Fitting an antibody to the helical face of an LprI domain

The target, a lysozyme inhibitor LprI N-terminal domain-containing protein from Pseudoalteromonas, posed a problem of mixed chemistry. Its helices interspersed aromatic and small nonpolar side chains with lysines, arginine and acids, so a binder had to cover the greasy patches without leaving nearby charges stripped of water and unpaired. All structures and binding outcomes described here were computed, not measured.

Target sequence: MKRTNLMALSLLLAPSVHALDNLRDCSALESDHPEKAKKYIQCLDQNIELLKSSEQTWFQKLKLDIEKIQEDTGNTQLLPIIKRAASNQVNYMEDTCRWRYLHKMPNPTKAAIAYKTCEINLRKQNLETLKMPY

Starting antibody Fv: VH: QVQLQESGGGLVQPRGSLKLSCAASGFTDFDDTMNWVRQAPGKGLEWVARISGWYLDEATYYADSVRDRFTISRDDSQSMLYLQMNNLKTEDTGIYYCVRSTFPSFLDYWGQGTTLTVSS VL: DIQLTQSPSSLAVSAGEKVTMNCKSSQNLPVNSIFDLEPAWYRQKPGQSPKLLIYWAFLDASGVPDRFTGSGSGTDFTLTISSVQAEDLAVYYCKQGGGLQTFGGGTKLEIK

Folding the sequences together gives this model.
């Protein structure tokens, strides 16, 4: 794994756990012109799907680890709190990005871009939180 | 890649019961909402039921036409979605689709459907 | 009790023509989650499952050709196909999401 074929090994091990490293650079497509913005928005949506996949992977790991800890210790309050935190994070993201969308209306292209860039930023933050040691 | 495959359709008499299954791959219990949508012969689409993911306590919702007769459930350890249908009526006849909604809720992945016929 | 009314119920056009279909909601939808008030459009080709074409009233789903355009606001929404092709033979449905999801009755598109 070390330096062995640095180009081939480190880059060719593109498993799903490296979804953040596989995010597309959408900046060259950036436009608020309706016709050009279609490709930009599609690029943003691709990155959102990659982020969702990474969030799902890390959340499942957290859930399994905490299930084990609860089984070993008898402390059954951890999962209910973690579940509520996950639900609250989703609601927070939706409200935070919804008002940014509405602020750009009636321009639907700018509104969609505002929501999706907000979503990308908040999902990246959520991933960092899910990766925190415990 | 998400894949959905329904099964369990068939011919049932009125007032009978039948359980539909949907085998899913690529799902987690994080934010995947699952649905059943049906289509009577020669008719349009009708949403039937929805079940939320684990973090929303697998909350269920039903169309008025099936409330109290149909029960949607999921088993994430087996990657299965179910629709228990009781007290079947001839108007329940149709193709039943298993459908995933991502958050926000869009019906973005559809199975191929399984056919239920309720006839005497 | 939210109803979606689609018009026309059917139409037949020649390849290359422009087609516009309409979807009207009977009332404003309650806000239950994000963007449930905005319609989606689905295409169902003969013998096939429906496919998502348009979400948030305006945005093309993945893999949808550029000739499909969603538009509208409030309770009045349209799907436009700028230059119809033979493969567009299908029934098109609008849907509004919410606590309870509602489909329109569909618009059948035939190619002469």
């Amino acid at each position: 794994m070390k330096r062995t074929n640095l180009m081939a090994l480190s880059l060719l091990l593109a498993p799903s756990v490296h979804a953040l490293d596989n995010l597309r650079d959408c900046s060259a497509l950036e436009s608020d012109h309706p016709e050009k913005a279609k490709k930009y928005i599609q690029c943003l949506d691709q990155n959102i799907e990659l982020l969702k996949s990474s969030e799902q992977t890390w959340f499942q790991k957290l859930k399994l680890d905490i299930e084990k800890i609860q089984e070993d210790t008898g402390n059954t309050q951890l999962l209910p709190i973690i579940k509520r935190a996950a639900s609250n994070q989703v609601n927070y993201m939706e409200d935070t990005c919804r008002w940014r969308y509405l602020h750009k209306m009636p321009n639907p292209t700018k509104a969609a871009i505002a929501y999706k860039t907000c979503e990308i930023n908040l999902r990246k933050q959520n991933l960092e939180t899910l990766k925190m040691p415990y | 890649q998400v894949q959905l495959q329904e099964s369990g359709g068939g011919l049932v008499q009125p007032r009978g019961s039948l359980k539909l299954s949907c085998a899913a791959s690529g799902f987690t219990d994080f934010d995947d909402t699952m649905n059943w949508v049906r289509q009577a012969p020669g008719k349009g689409l009708e949403w039937v039921a929805r079940i939320s993911g684990w973090y929303l306590d697998e909350a269920t919702y039903y169309a008025d036409s099936v409330r109290d007769r149909f029960t949607i459930s999921r088993d994430d350890s087996q990657s299965m979605l179910y629709l228990q249908m009781n007290n079947l009526k001839t108007e329940d006849t149709g193709i039943y689709y298993c459908v995933r909604s991502t958050f926000p809720s869009f019906l973005d992945y559809w199975g191929q459907g399984t056919t239920l016929t309720v006839s005497s | 009790d939210i109803q979606l009314t689609q018009s026309p119920s059917s139409l037949a056009v020649s390849a290359g023509e422009k087609v516009t279909m309409n979807c009207k909601s009977s009332q404003n939808l309650p806000v239950n989650s994000i963007f449930d008030l905005e319609p989606a459009w689905y295409r169902q080709k003969p013998g096939q499952s429906p496919k998502l074409l348009i979400y948030w009233a305006f945005l093309d789903a993945s893999g949808v050709p550029d000739r499909f355009t969603g538009s509208g606001s409030g309770t009045d929404f349209t799907l436009t196909i700028s230059s119809v092709q033979a493969e567009d033979l299908a029934v098109y449905y609008c849907k509004q999401g919410g606590g309870l999801q509602t489909f329109g009755g569909g618009t059948k598109l035939e190619i002469k």

Antibody residues are marked HC (heavy chain) or LC (light chain) and numbered sequentially along each chain; unmarked residues are the target's. At the start, HC loops covered Phe59 and Val90, while the LC reached from Lys38 to Lys116.

The first mutant combined HC Asp57→Glu, at a salt bridge to Lys83, with LC Ser33→Glu, where serine grazed Arg98. The predicted verdict for binding was impairment. The bridge survived and LC Glu33 made a backbone hydrogen bond with Arg98, but LC Ile34 lost Tyr115. The longer acids may have cost more in packing than they repaid.

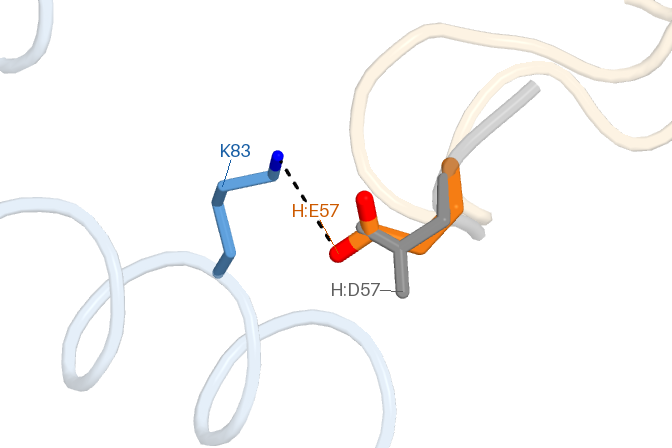
HC Asp57→Glu beside Lys83, with the old side chain gray, the new one orange and the target blue. Each close-up shows one of several predicted models, with close polar atoms joined by dashes; a bond that most other predictions lack is treated as absent in the text.

HC Leu56→Tyr came with LC Phe35→Leu and LC Trp56→Glu. The leucine had brushed Ser87, the phenylalanine lay against Arg98, and the tryptophan covered Ala112, Tyr115 and Lys116. For this mutant, predicted affinity fell steeply, and no reliable pose emerged. Trading a broad ring for a charge on a largely nonpolar patch was a plausible cause.

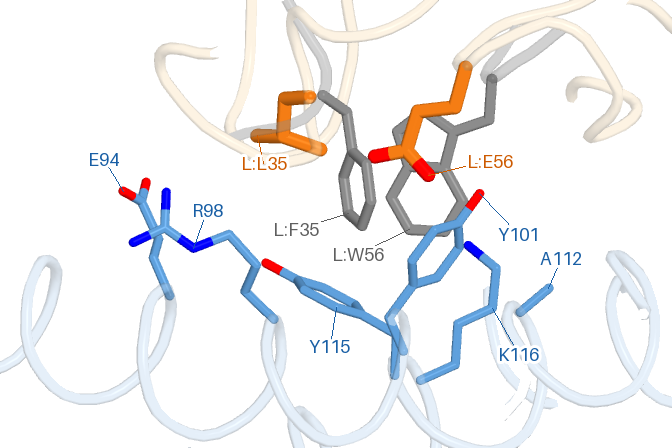
LC Trp56→Glu and LC Phe35→Leu, with Arg98, Tyr101, Ala112, Tyr115 and Lys116.

HC Phe103→Ser and LC Phe35→Asn replaced rings resting on Val90 and Glu94, and on Arg98, respectively. The pair probably impaired binding severely. The antibody could not be placed with confidence, perhaps because small polar groups could not cover the same surface.

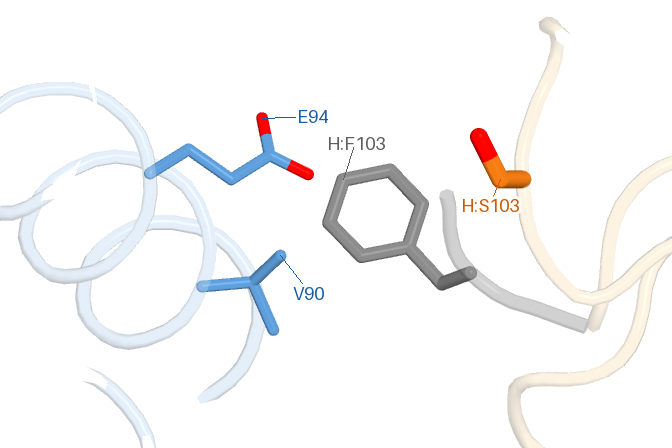
HC Phe103→Ser near Val90 and Glu94, with the mutant laid onto the earlier pose.

HC Phe103→Val was then paired with HC Tyr55→Phe, whose tyrosine lay over Ala86, Ser87 and Val90. Predicted affinity was roughly maintained, and the starting design stayed the running best. HC Phe55 touched Phe59, Ala86 and Val90, HC Val103 found no steady partner, and HC Asp29 lost its salt bridge to Lys63. Neither the hydroxyl nor the HC Phe103 ring appeared essential.

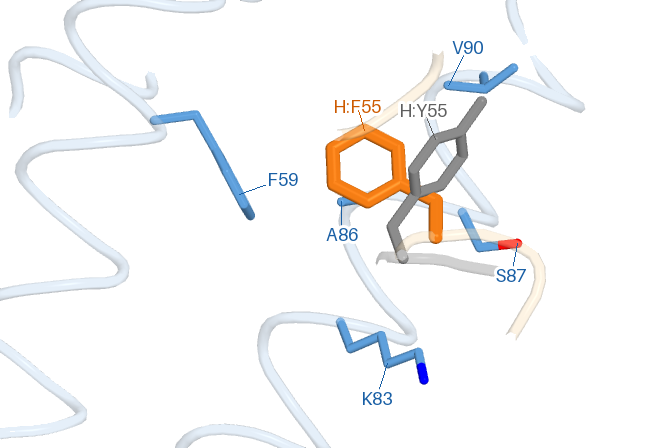
HC Tyr55→Phe among Phe59, Ala86, Ser87 and Val90.

HC Asp31→Phe altered a CDR-H1 residue that scarcely reached Lys52, and LC Leu59→Ile one that sat against Ile41 and Ala112. With both introduced, the predicted verdict was a large improvement, and this became the running best. HC Phe31 packed on Val90, while LC Ile59 kept the leucine's partners. HC Phe30 gained Gln60 and Lys63, and LC Val64 a backbone hydrogen bond to Gln42, although HC Thr28 and HC Asp29 lost contacts. Added nonpolar burial was a likely reason, but neither change was tested alone.

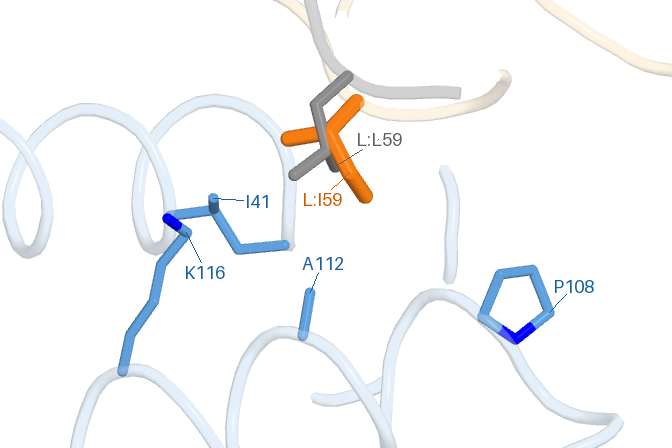
LC Leu59→Ile with Ile41, Pro108, Ala112 and Lys116.

The next mutant carried HC Tyr55→Leu, over Ser87 and Val90; LC Phe35→Tyr, over Glu94 and Arg98; and LC Tyr55→Thr, at a framework residue hydrogen-bonded to Asp45 and Lys116. Relative to the running best, computed affinity fell sharply. The pose shifted, HC Leu55 met Phe59 and Ala86, and neither new LC residue held a contact. Threonine was presumably too short to reach the two charges, and new CDR-H1 contacts with Lys52 and Gln56 did not compensate.

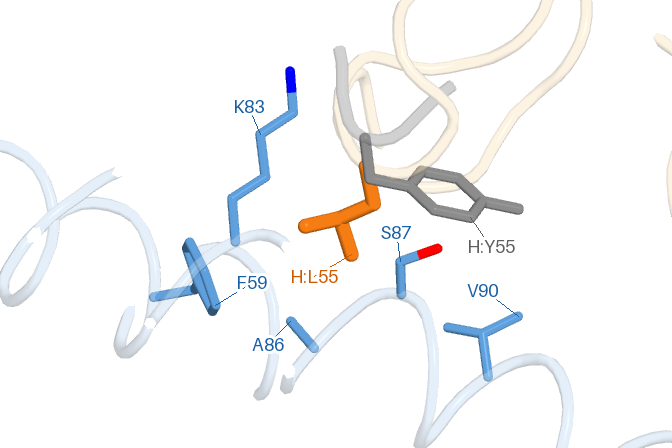
HC Tyr55→Leu with Phe59, Ala86, Ser87 and Val90.

LC Asn32→Val changed a neighbor of Leu102, and LC Trp56→Tyr the ring spanning Tyr101, Ala112, Tyr115 and Lys116. Together they probably weakened binding greatly. The valine only skimmed Arg98 and the tyrosine Tyr101, while LC Tyr55 stopped packing on Lys116. A single ring seemed too small to stand in for the indole.

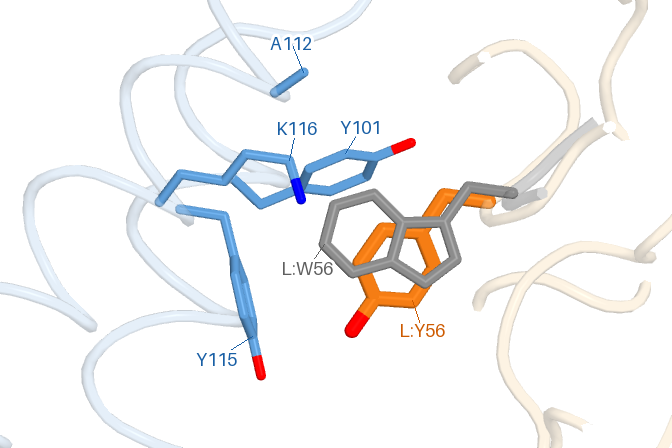
LC Trp56→Tyr with Tyr101, Ala112, Tyr115 and Lys116.

LC Phe35→Ile, at the Glu94 and Arg98 contact, was joined by LC Ala61→Asp, whose backbone bonded to Gln42, and LC Ser62→Ala, on the fringe of Gln42 and Gln46. Modelled affinity decreased. LC Ile35 moved to Tyr101 and LC Ala62 packed on Gln42, but LC Asp61 lost the hydrogen bond, as did three framework positions facing Gln42 and Lys38. Those losses may have outweighed several new HC contacts.

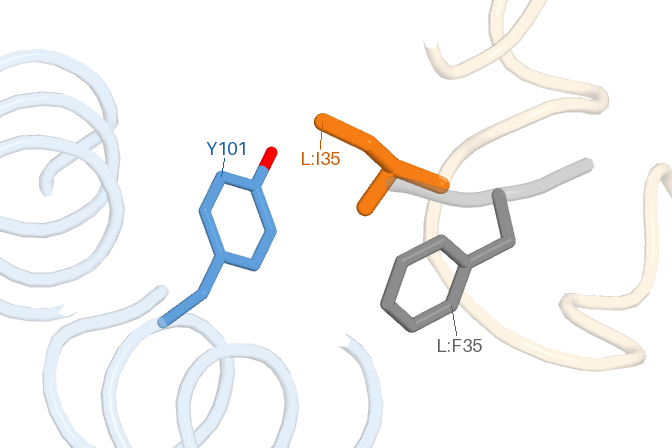
LC Phe35→Ile beside Tyr101, with the old binder laid onto the new pose.

HC Thr102→Ser, marginally near Lys52, accompanied LC Ile34→Leu, against Tyr101 and Tyr115, and LC Asp60→Asn, at a salt bridge to Lys38. The predicted verdict was improvement, and all three were carried forward. LC Leu34 added Arg98 to both tyrosines, LC Asn60 still packed on Lys38, and HC Ser102 stayed peripheral. LC Asn32 also gained Met105. Closer CDR-L1 packing may have been responsible, and the salt bridge appeared dispensable.

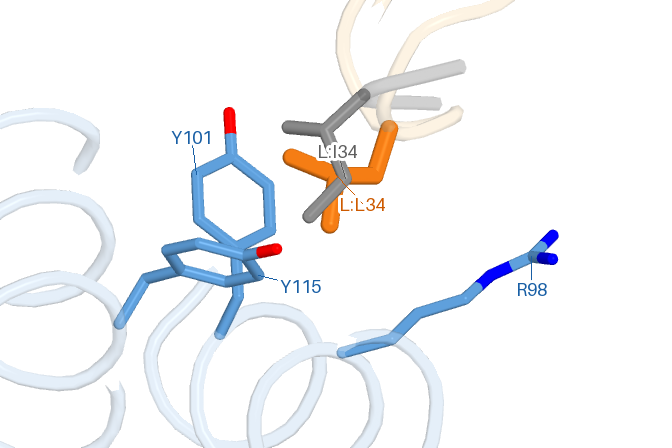
LC Ile34→Leu with Arg98, Tyr101 and Tyr115.

HC Thr28→Ile changed a residue at the edge of Gln56, and LC Ala61→Leu revisited the backbone bond to Gln42. For this mutant, predicted affinity dropped far below the running best. HC Ile28 touched nothing steadily, LC Leu61 lost the bond, and LC Tyr55 and LC Asn60 stopped packing on their lysines. Like aspartate earlier, leucine may have been too large for the alanine's place.

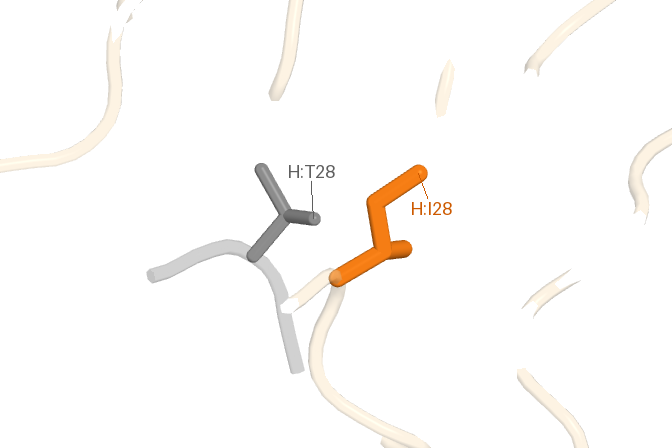
HC Thr28→Ile, with the old binder laid onto the new pose and no target residue close enough to draw.

HC Thr28→Leu near Gln56 and HC Asp32→Glu just short of Lys52 were combined with LC Gly98→Lys, which began without a steady contact. These changes probably made little difference to binding and were not kept. HC Leu28 made a backbone hydrogen bond with Gln56, HC Glu32 bridged to Lys52, and LC Lys98 remained unengaged. Water may have competed too well for such polar contacts to help.

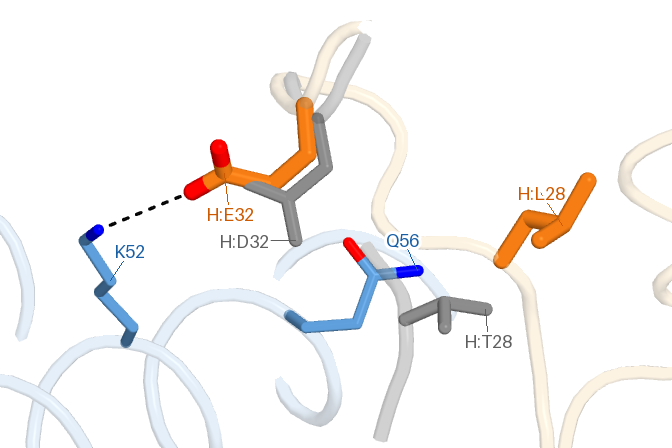
HC Thr28→Leu and HC Asp32→Glu with Lys52 and Gln56.

HC Tyr55→Asn and LC Tyr55→His replaced the ring over Ala86, Ser87 and Val90 and the one bonded to Asp45 and Lys116. Predicted affinity decreased greatly, with no dependable pose. Asparagine offered little nonpolar surface, and histidine probably lacked tyrosine's reach.

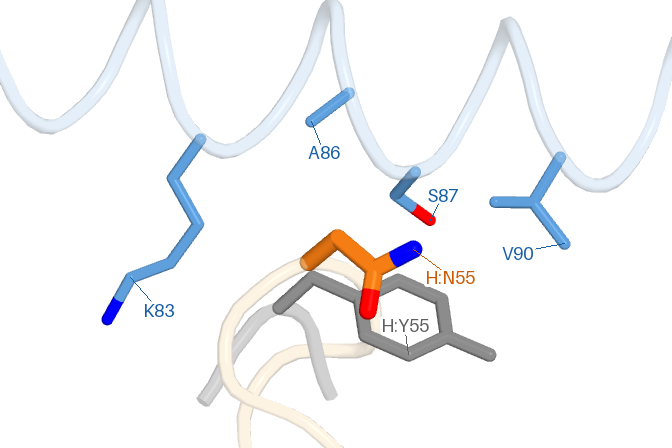
HC Tyr55→Asn with Lys83, Ala86, Ser87 and Val90.

HC Thr28→Leu and HC Asp32→Glu, bordering Gln56 and Lys52, returned with LC Asp36→Leu, where aspartate had no steady target partner. The computed verdict was impairment. HC Leu28 packed on Gln56 and the Lys52 bridge formed again. LC Leu36 made no steady contact, yet LC Leu34 lost both tyrosines and LC Phe35 lost Glu94. Since the HC pair had been tolerated before, the aspartate may have been supporting the shape of CDR-L1.

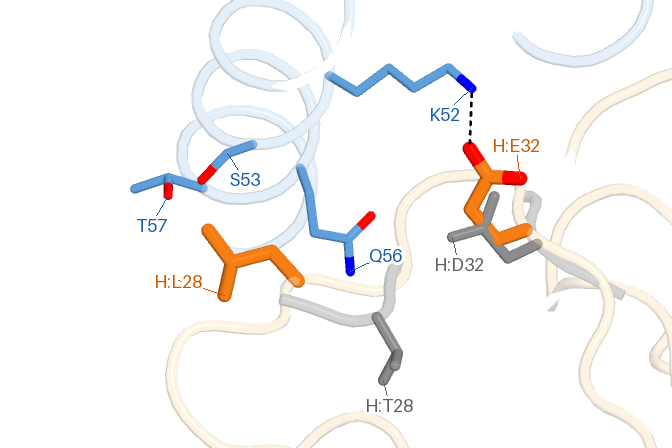
HC Thr28→Leu and HC Asp32→Glu with Lys52, Ser53, Gln56 and Thr57.

HC Thr28→Leu, again beside Gln56, was combined with HC Phe30→Leu, over Phe59, Gln60 and Lys63, and LC Ser33→Arg, at a position without steady contact. Predicted affinity stayed about level, leaving the running best unchanged. HC Leu30 kept all three partners, both leucines made backbone hydrogen bonds with Gln56, and LC Arg33 stayed free. An aliphatic side chain apparently served here about as well as a ring.

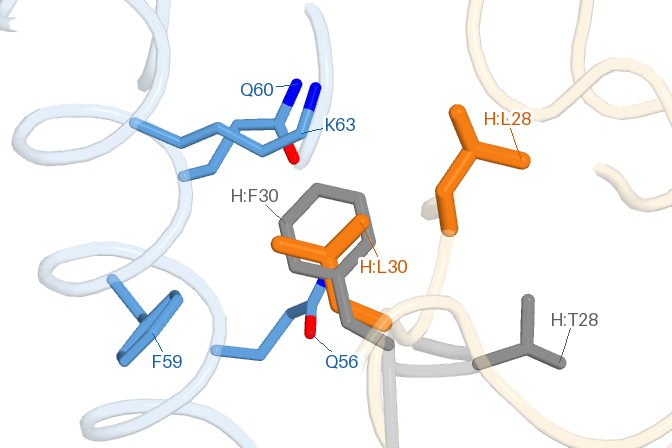
HC Phe30→Leu and HC Thr28→Leu with Gln56, Phe59, Gln60 and Lys63.

The best design overall therefore carried HC Asp31→Phe, HC Thr102→Ser, LC Ile34→Leu, LC Leu59→Ile and LC Asp60→Asn. It was predicted to bind far better than the start, with a confidently modelled interface.

Final sequence: VH: QVQLQESGGGLVQPRGSLKLSCAASGFTDFFDTMNWVRQAPGKGLEWVARISGWYLDEATYYADSVRDRFTISRDDSQSMLYLQMNNLKTEDTGIYYCVRSSFPSFLDYWGQGTTLTVSS VL: DIQLTQSPSSLAVSAGEKVTMNCKSSQNLPVNSLFDLEPAWYRQKPGQSPKLLIYWAFINASGVPDRFTGSGSGTDFTLTISSVQAEDLAVYYCKQGGGLQTFGGGTKLEIK

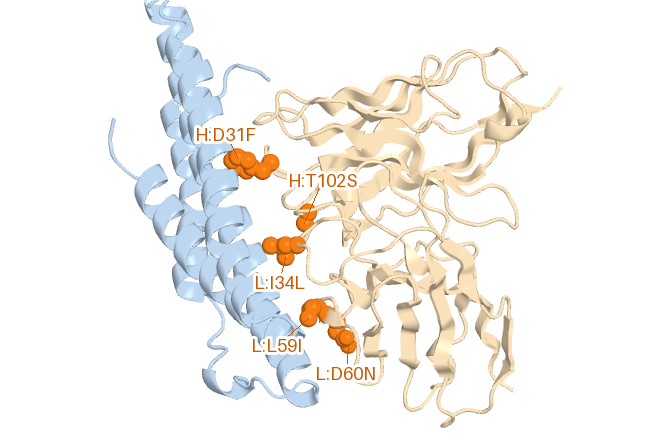
The final complex, with the target pale blue, the binder pale orange and side chains that differ from the start as orange spheres.

The predictions favored nonpolar cover on two patches, though changes always came in groups, so individual preferences remained inferences. From Phe59 to Val90, they favored rings at HC Phe31, HC Trp54 and HC Tyr55, with phenylalanine tolerated at the last and leucine in place of HC Phe30. Around Tyr101, Ala112 and Tyr115, they favored LC Trp56 and LC Phe35, flanked by the aliphatic LC Leu34 and LC Ile59. The favored polar anchors were LC Tyr55 reaching Asp45 and Lys116, HC Asp57 facing Lys83, and backbone bonds to Lys38 and Gln42. The predictions counted against shrinking the LC aromatics or making them more polar, enlarging LC Ala61, and making LC Asp36 nonpolar, and they showed no gain from an extra salt bridge to Lys52.